# Mutating a helical minibinder against bacterial arsenate reductase

The starting design is a 70-residue minibinder that lays two of its three helices against a helix and a neighbouring strand of bacterial arsenate reductase.

Target: MGLKIYHNPRCSKSRQALVILTEAGVDFDIVEYLKTGLSIGELEDLATKIGGDVRAMMRAGEGIYKELQLENESDDTALIKAMAENPILLERPLVSDGKMALVCRPPELAERFFD

Starting binder: GEEDDDENEKEEERIIRRRARRLLRILPRMMKDGDDPDKIRKFAERVYVIAAETGDEEAFRAFLRIAEAQ

The two are predicted to dock like this:
């Protein structure tokens, strides 16, 4: 049930969301998904929490997205597999808890996880 | 996107550094007020991560001085 931020230290919006959560004083875990990778199960869980739209948590502008022709892919399982194999495809920052996940662009959307 | 614009990144980085420095000032107060030690440790770890990511050497040294005082 824990609050998590899927964090890319090289992304300014991801760093801003990290600051927001830290300022709030809430307990949360940092997932540096580019270092740890993302399992199929974890990605399926995030897809459910974000409302079922896998593309809502994908970076369509990444070169690998075009190389794999993911804009033409109709199978969500294939999209999830592509993200597990290419973690850079995850849109960040993404914040989740036990009930929901949200791509926090702008970073202030992280505020929805606390008062 | 907006996160890759060099001019926007400089402004955002400056804002992040300022906020990180403000967070550093909260840490000694938490210790003095007798907050939960696990909460203090996690907060300090988060501030450390933020300072390291910004490359703010002065903020990083300030963090180390606070940690040394413990």
């Amino acid at each position: 049930m824990g609050l998590k931020i899927y964090h890319n230290p090289r992304c300014s919006k991801s760093r801003q969301a990290l600051v927001i959560l830290t300022e709030a004083g809430v307990d949360f875990d940092i997932v540096e998904y580019l270092k740890t990778g993302l399992s199929i199960g974890e990605l399926e869980d995030l897809a459910t929490k974000i409302g079922g739209d896998v593309r809502a948590m994908m970076r369509a502008g990444e070169g690998i997205y075009k190389e794999l022709q993911l804009e033409n892919e109709s199978d969500d399982t294939a999209l999830i597999k592509a993200m597990a194999e290419n973690p850079i495809l995850l849109e960040r920052p993404l914040v989740s808890d036990g009930k929901m996940a949200l791509v926090c662009r702008p970073p202030e959307l992280a505020e929805r996880f606390f008062d | 996107g907006e996160e890759d614009d060099d001019e926007n990144e400089k402004e955002e980085e400056r804002i992040i550094r300022r906020r990180a420095r403000r967070l550093l000032r909260i840490l000694p107060r938490m210790m003095k007020d007798g907050d939960d030690p696990d909460k203090i440790r996690k907060f300090a770890e988060r501030v450390y991560v933020i300072a390291a990511e910004t490359g703010d050497e002065e903020a990083f040294r300030a963090f180390l001085r606070i940690a040394e005082a413990q």

All structures and binding effects here are computed, not measured.

Binder helix 1 follows the target helix, with E12 against target S12, K13 and Q16, and I16 against target R15 and Q16. Further along, binder R19 and L23 cover target V19, T22 and E23. On binder helix 2, F43 and I50 also meet the target helix, K42 and R46 reach the stretch from target D27 to I30, and E53 sits by target H7 and P9. Each variant carries mutations in the binder and is made from the best design so far, the incumbent.

1. D5E with E53D scores below the starting design. Position 5 has no steady target contact in either form. The shorter D53 keeps the hydrogen bond to target H7 and trades packing on that ring for target R15, but lies near target E32. Repulsion between the carboxylates may explain the loss.

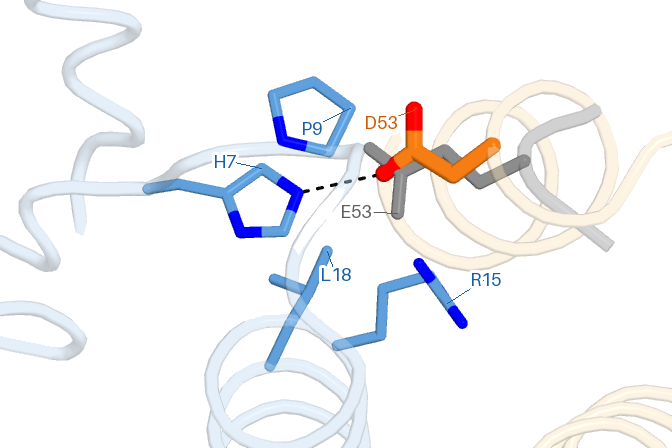
E53D beside target H7, P9, R15 and L18, with the old side chain gray, the new one orange and target residues blue. Here and below, any dashes link polar atoms that lie close in one sampled model; the text follows the consensus of the predictions, so the two can differ.

2. E3Q and L23Q are computed to be highly unfavorable, and no reliable complex emerges. Binder E3 has no steady partner, whereas L23 rests against target T22 and E23. The likelier cause is putting a polar amide where leucine supplies nonpolar packing.

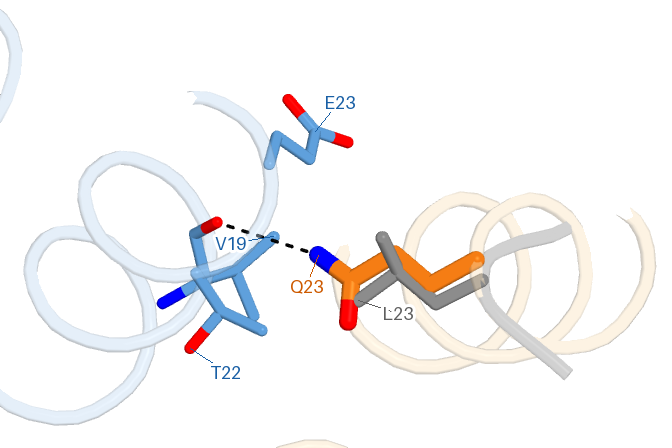
L23Q with target V19, T22 and E23.

3. The variant carrying E3D, D4E and R46W scores far below the incumbent and cannot be placed with confidence. The acidic swaps are conservative and peripheral. Binder R46, however, lies along target T22, F28 and I30 and hydrogen-bonds to the F28 backbone, an arrangement a rigid indole probably cannot reproduce.

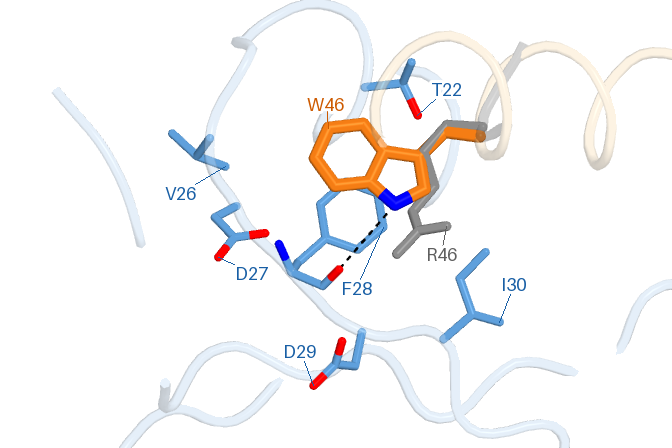
R46W near target T22 and V26 through I30.

4. K42R, A52R and E53D give what is expected to be a stronger binder, and all are carried forward. The pose shifts. R42 keeps the salt bridge to target D27 and adds target D29 and the F28 backbone, while R52 reaches target E32. D53 retains the hydrogen bond to target H7. Since E53D also appears in the losing first variant, the arginines plausibly drive the gain by matching this acidic stretch.

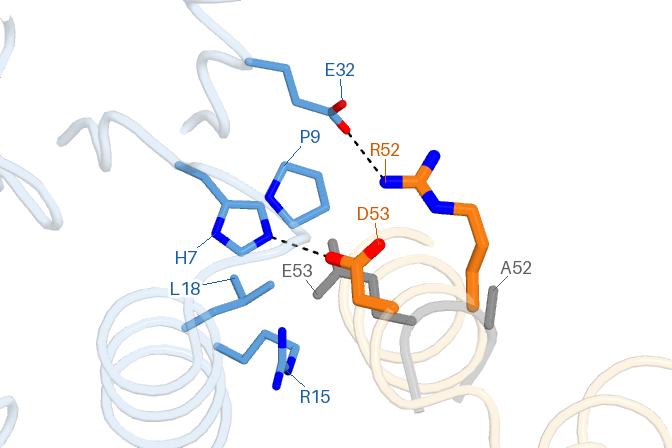
E53D and A52R among target H7, P9, R15 and E32.

5. With E3Y, E12D and D53A, the design is expected to bind more weakly. Y3 finds no steady partner, and D12 actually adds polar contacts with target S12 and K13. A53, though, loses the hydrogen bond to target H7 and only grazes target P9 and R15, which may outweigh those additions.

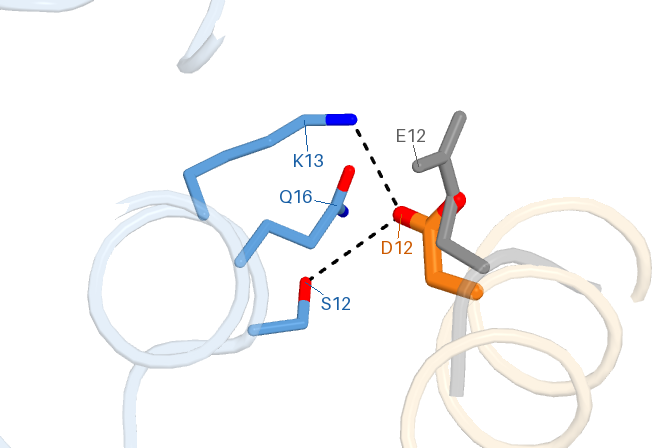
E12D facing target S12, K13 and Q16.

6. L23Y plus D53W scores far below the incumbent, with no dependable binding mode. Large aromatics replace both the leucine against target T22 and E23 and the aspartate bonded to target H7. Crowding is possible, but this pair alone cannot tell us at which site.

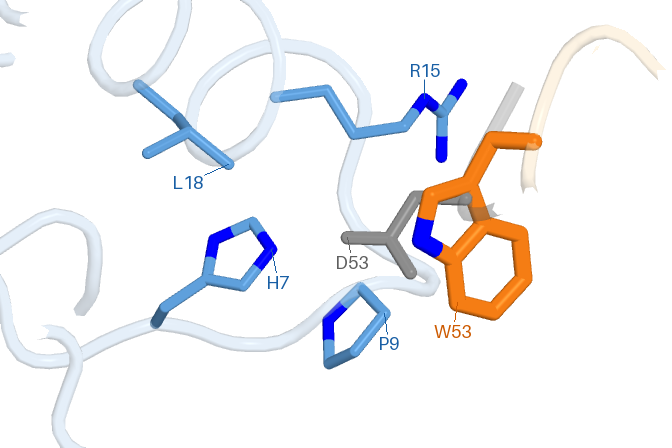
D53W alongside target H7, P9, R15 and L18.

7. Combining E3D, E13Q and R19Y is computed to be strongly unfavorable. Y19 still leans on target V19 but cannot form arginine's salt bridge to target E23, and Q13 reduces a salt bridge with target R15 to a hydrogen bond. New ion pairs, from binder D3 to target R105 and binder E9 to target R15, apparently do not compensate.

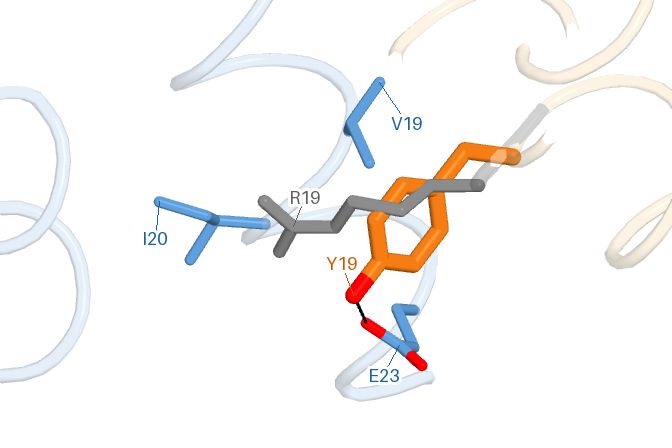
R19Y next to target V19, I20 and E23.

8. R19N and V49I are expected to make a much weaker binder. Position 19 again loses its salt bridge to target E23, although binder R22 picks up that partner. On helix 2, I49 keeps target I30 but loses target L18. The repeated setback suggests that arginine's reach and charge matter at 19, though V49I may contribute.

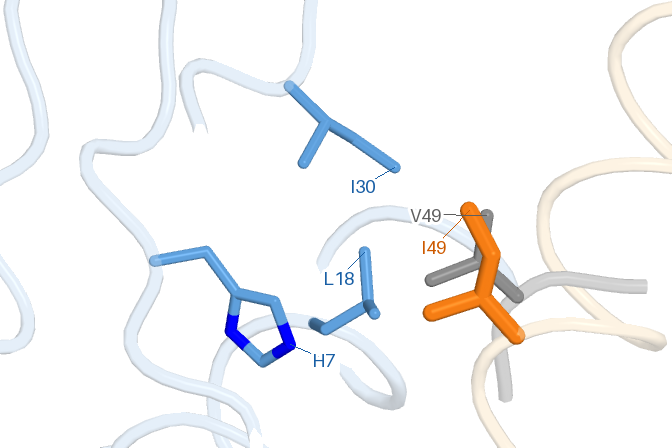
V49I with target H7, L18 and I30.

9. E13A, R42K and V49A together score far below the incumbent. Each removes something: A13 gives up the salt bridge to target R15, K42 holds target D27 but loses D29 and the F28 backbone, and A49 scarcely reaches target L18 and I30. The cost cannot be divided among them.

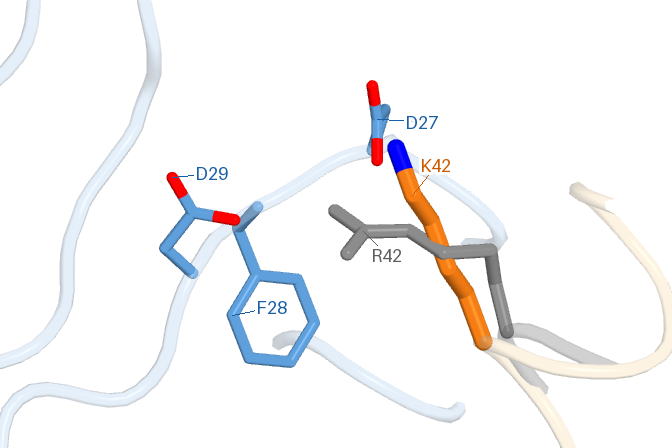
R42K beside target D27, F28 and D29.

10. The set D4S, L23V and R52L is computed to be very unfavorable. Position 4 is marginal to the interface. The shorter V23 touches target E23 but no longer T22, and neutral L52 forfeits the salt bridge to target E32. Either loss could account for the drop.

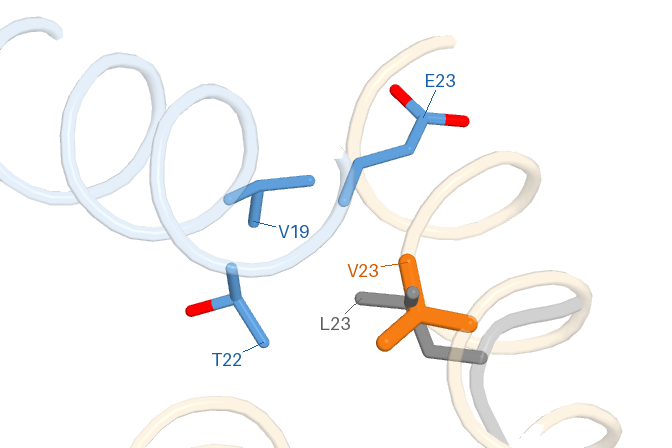
L23V near target V19, T22 and E23.

11. E13H with R46K scores about level with the incumbent, which stays. H13 only brushes target R15, losing the salt bridge. K46 drops the ion pair with target D27 but preserves the hydrogen bond to the target F28 backbone and adds packing on target I30. A flexible, positive lysine seems a reasonable stand-in for arginine here.

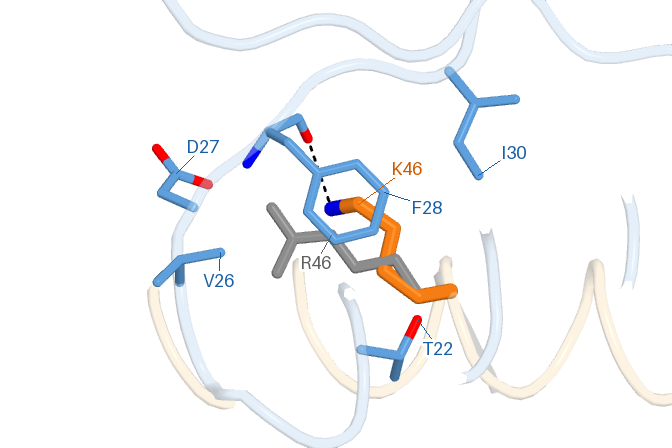
R46K among target T22, D27, F28 and I30.

12. R46K, T54L and L64R score above the incumbent and are all kept. K46 holds the target F28 backbone and lies against F28 and I30, while neither L54 nor R64, on helix 3, steadily touches the target. Binder I16 and L23 gain target V19, but binder R19 loses it, and binder E12 and R42 lose hydrogen bonds. These mixed changes do not clearly explain the improvement.

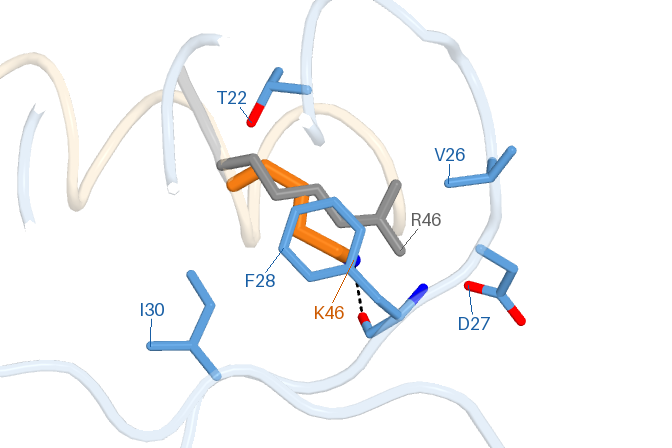
R46K with target T22, V26, D27, F28 and I30.

13. I16L together with D53W is computed to be favorable, and this variant becomes the incumbent. L16 spans target R15, Q16 and V19, adding R15 to what isoleucine covers. W53 gives up the hydrogen bond to target H7 but stays against target R15, and binder R19 and R42 recover contacts. More nonpolar surface around that target arginine may be the benefit. In hindsight, L23Y is the likelier problem in variant 6, although the background differs.

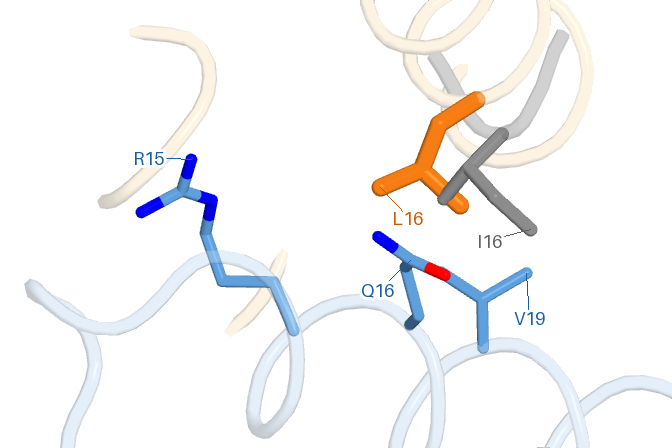
I16L facing target R15, Q16 and V19.

14. L16M, F43N and I50Q yield what is expected to be a far weaker binder. M16 loses target R15, and both N43 and Q50 let go of target T22. The pose shifts, and binder R42 and K46 shed polar contacts. Amides are probably poor replacements for the hydrophobic groups that seat helix 2.

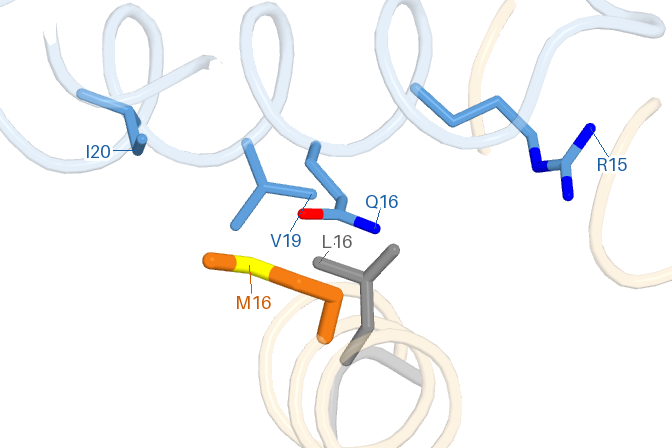
L16M alongside target R15, Q16, V19 and I20.

15. F43L, V49Y and I50D score far below the incumbent, leaving no trustworthy pose. The original residues cover the largely nonpolar patch of target L18, T22 and I30. Burying a carboxylate at 50 should be costly, and tyrosine may be too large at 49, but neither effect is isolated.

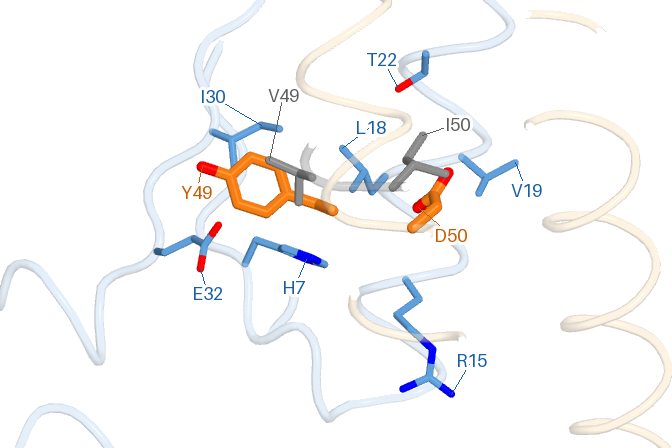
V49Y and I50D laid onto the earlier design's pose, near target L18, V19, T22 and I30.

16. Pairing E13H with W53D is computed to be unfavorable. H13 loses the salt bridge to target R15, while D53 regains the hydrogen bond to target H7 and packing on target P9. Because E13H is tolerated in variant 11, the result suggests that tryptophan's broad face is worth more here than that hydrogen bond.

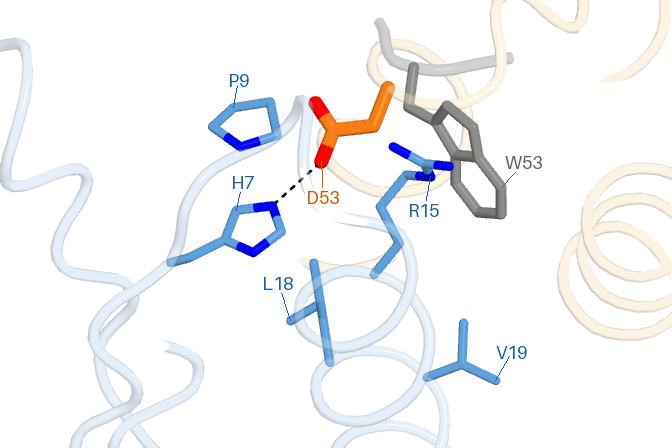
W53D among target H7, P9, R15, L18 and V19.

17. With E13A, R19L and A20R, a much weaker binder is expected, and its placement is uncertain. The side chains that pair with target R15 and E23 are gone. A long arginine also replaces a small alanine that just reaches target V19, possibly crowding the helices apart.

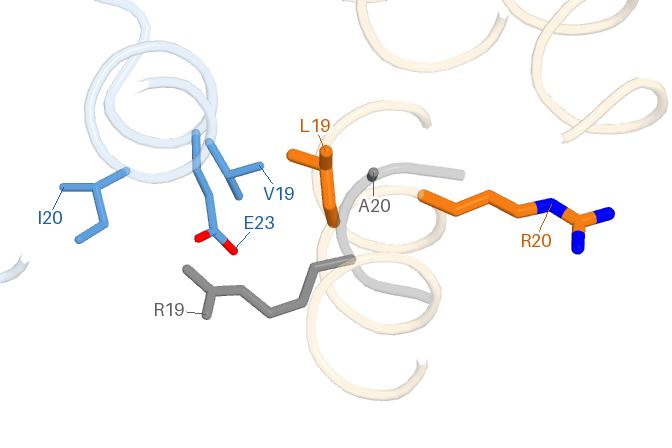
R19L and A20R beside target V19, I20 and E23.

18. R42Y, F43Y and R52H are computed to be highly unfavorable. Y43 still rests on target T22, and Y42 keeps the hydrogen bond to the target F28 backbone. What disappears is the salt bridging to target D27, D29 and E32, including that from binder K46. This points to charge complementarity as important along this edge.

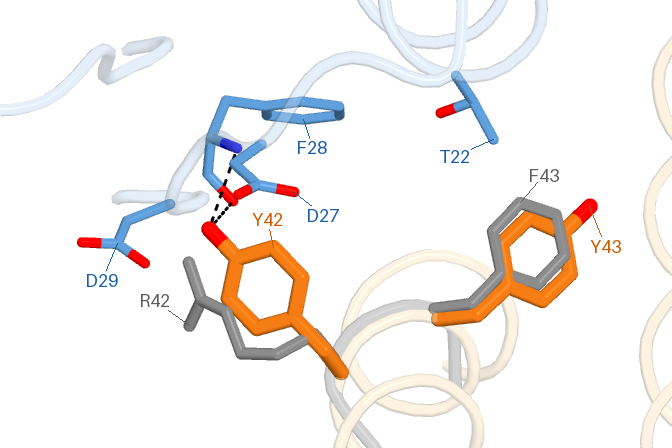
R42Y and F43Y with target T22, D27, F28 and D29.

19. E13H, D33N and F60I score essentially the same as the incumbent and are not adopted. Positions 33 and 60 have no steady target contact before or after. H13 loses target R15, while binder V49 gains target L18 and binder W53 gains target V19. The salt bridge from position 13 again looks dispensable.

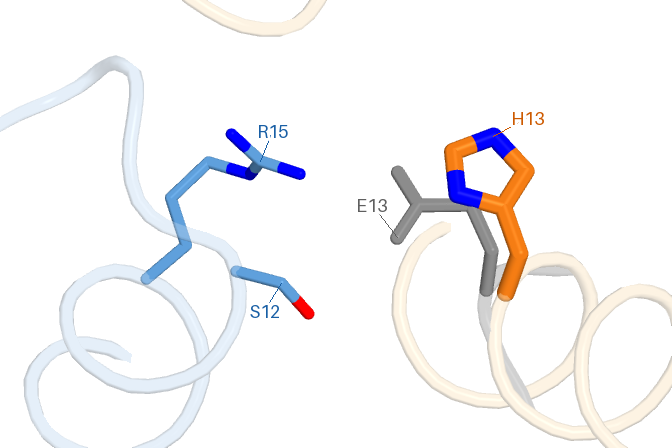
E13H near target S12 and R15.

The best design overall is variant 13, which scores far above the start and has a confidently predicted interface. Relative to the start, it carries I16L, K42R, R46K, A52R, E53W, T54L and L64R.

Final binder: GEEDDDENEKEEERILRRRARRLLRILPRMMKDGDDPDKIRRFAEKVYVIARWLGDEEAFRAFRRIAEAQ

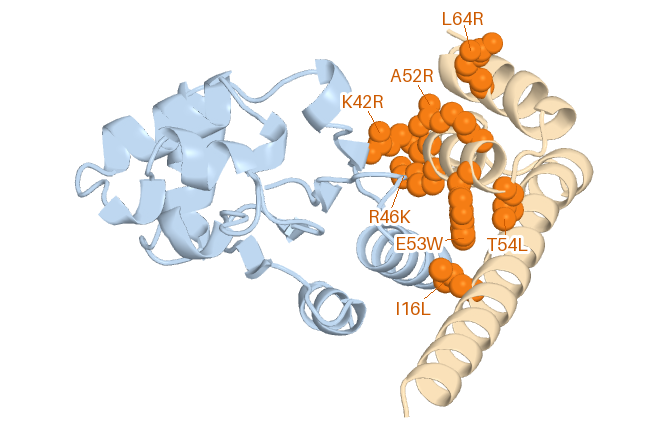
The whole final complex, with the target pale blue, the binder pale orange and side chains that differ from the start as orange spheres.

Against this target, the predictions favor a hydrophobic centre bordered by positive charge, though the role of each residue is inferred from mutations made in groups. Binder L16, L23, F43, V49 and I50 cover the surface around target L18, V19, T22 and I30, with leucine at 16 and tryptophan at 53 lying against target R15. Along the border, long basic side chains are preferred: binder R19 for target E23, R42 for target D27 and D29, and R52 for target E32. Binder position 46 accepts lysine or arginine, either of which can hydrogen-bond to the target F28 backbone, while position 13 appears more permissive.

The predictions argue against removing those positive charges, putting polar or acidic groups at binder positions 23, 43 and 50, or shortening the side chains at 23 and 49. Extra bulk at 20, 23, 46 and 49 also appears only in variants that score far below their incumbent.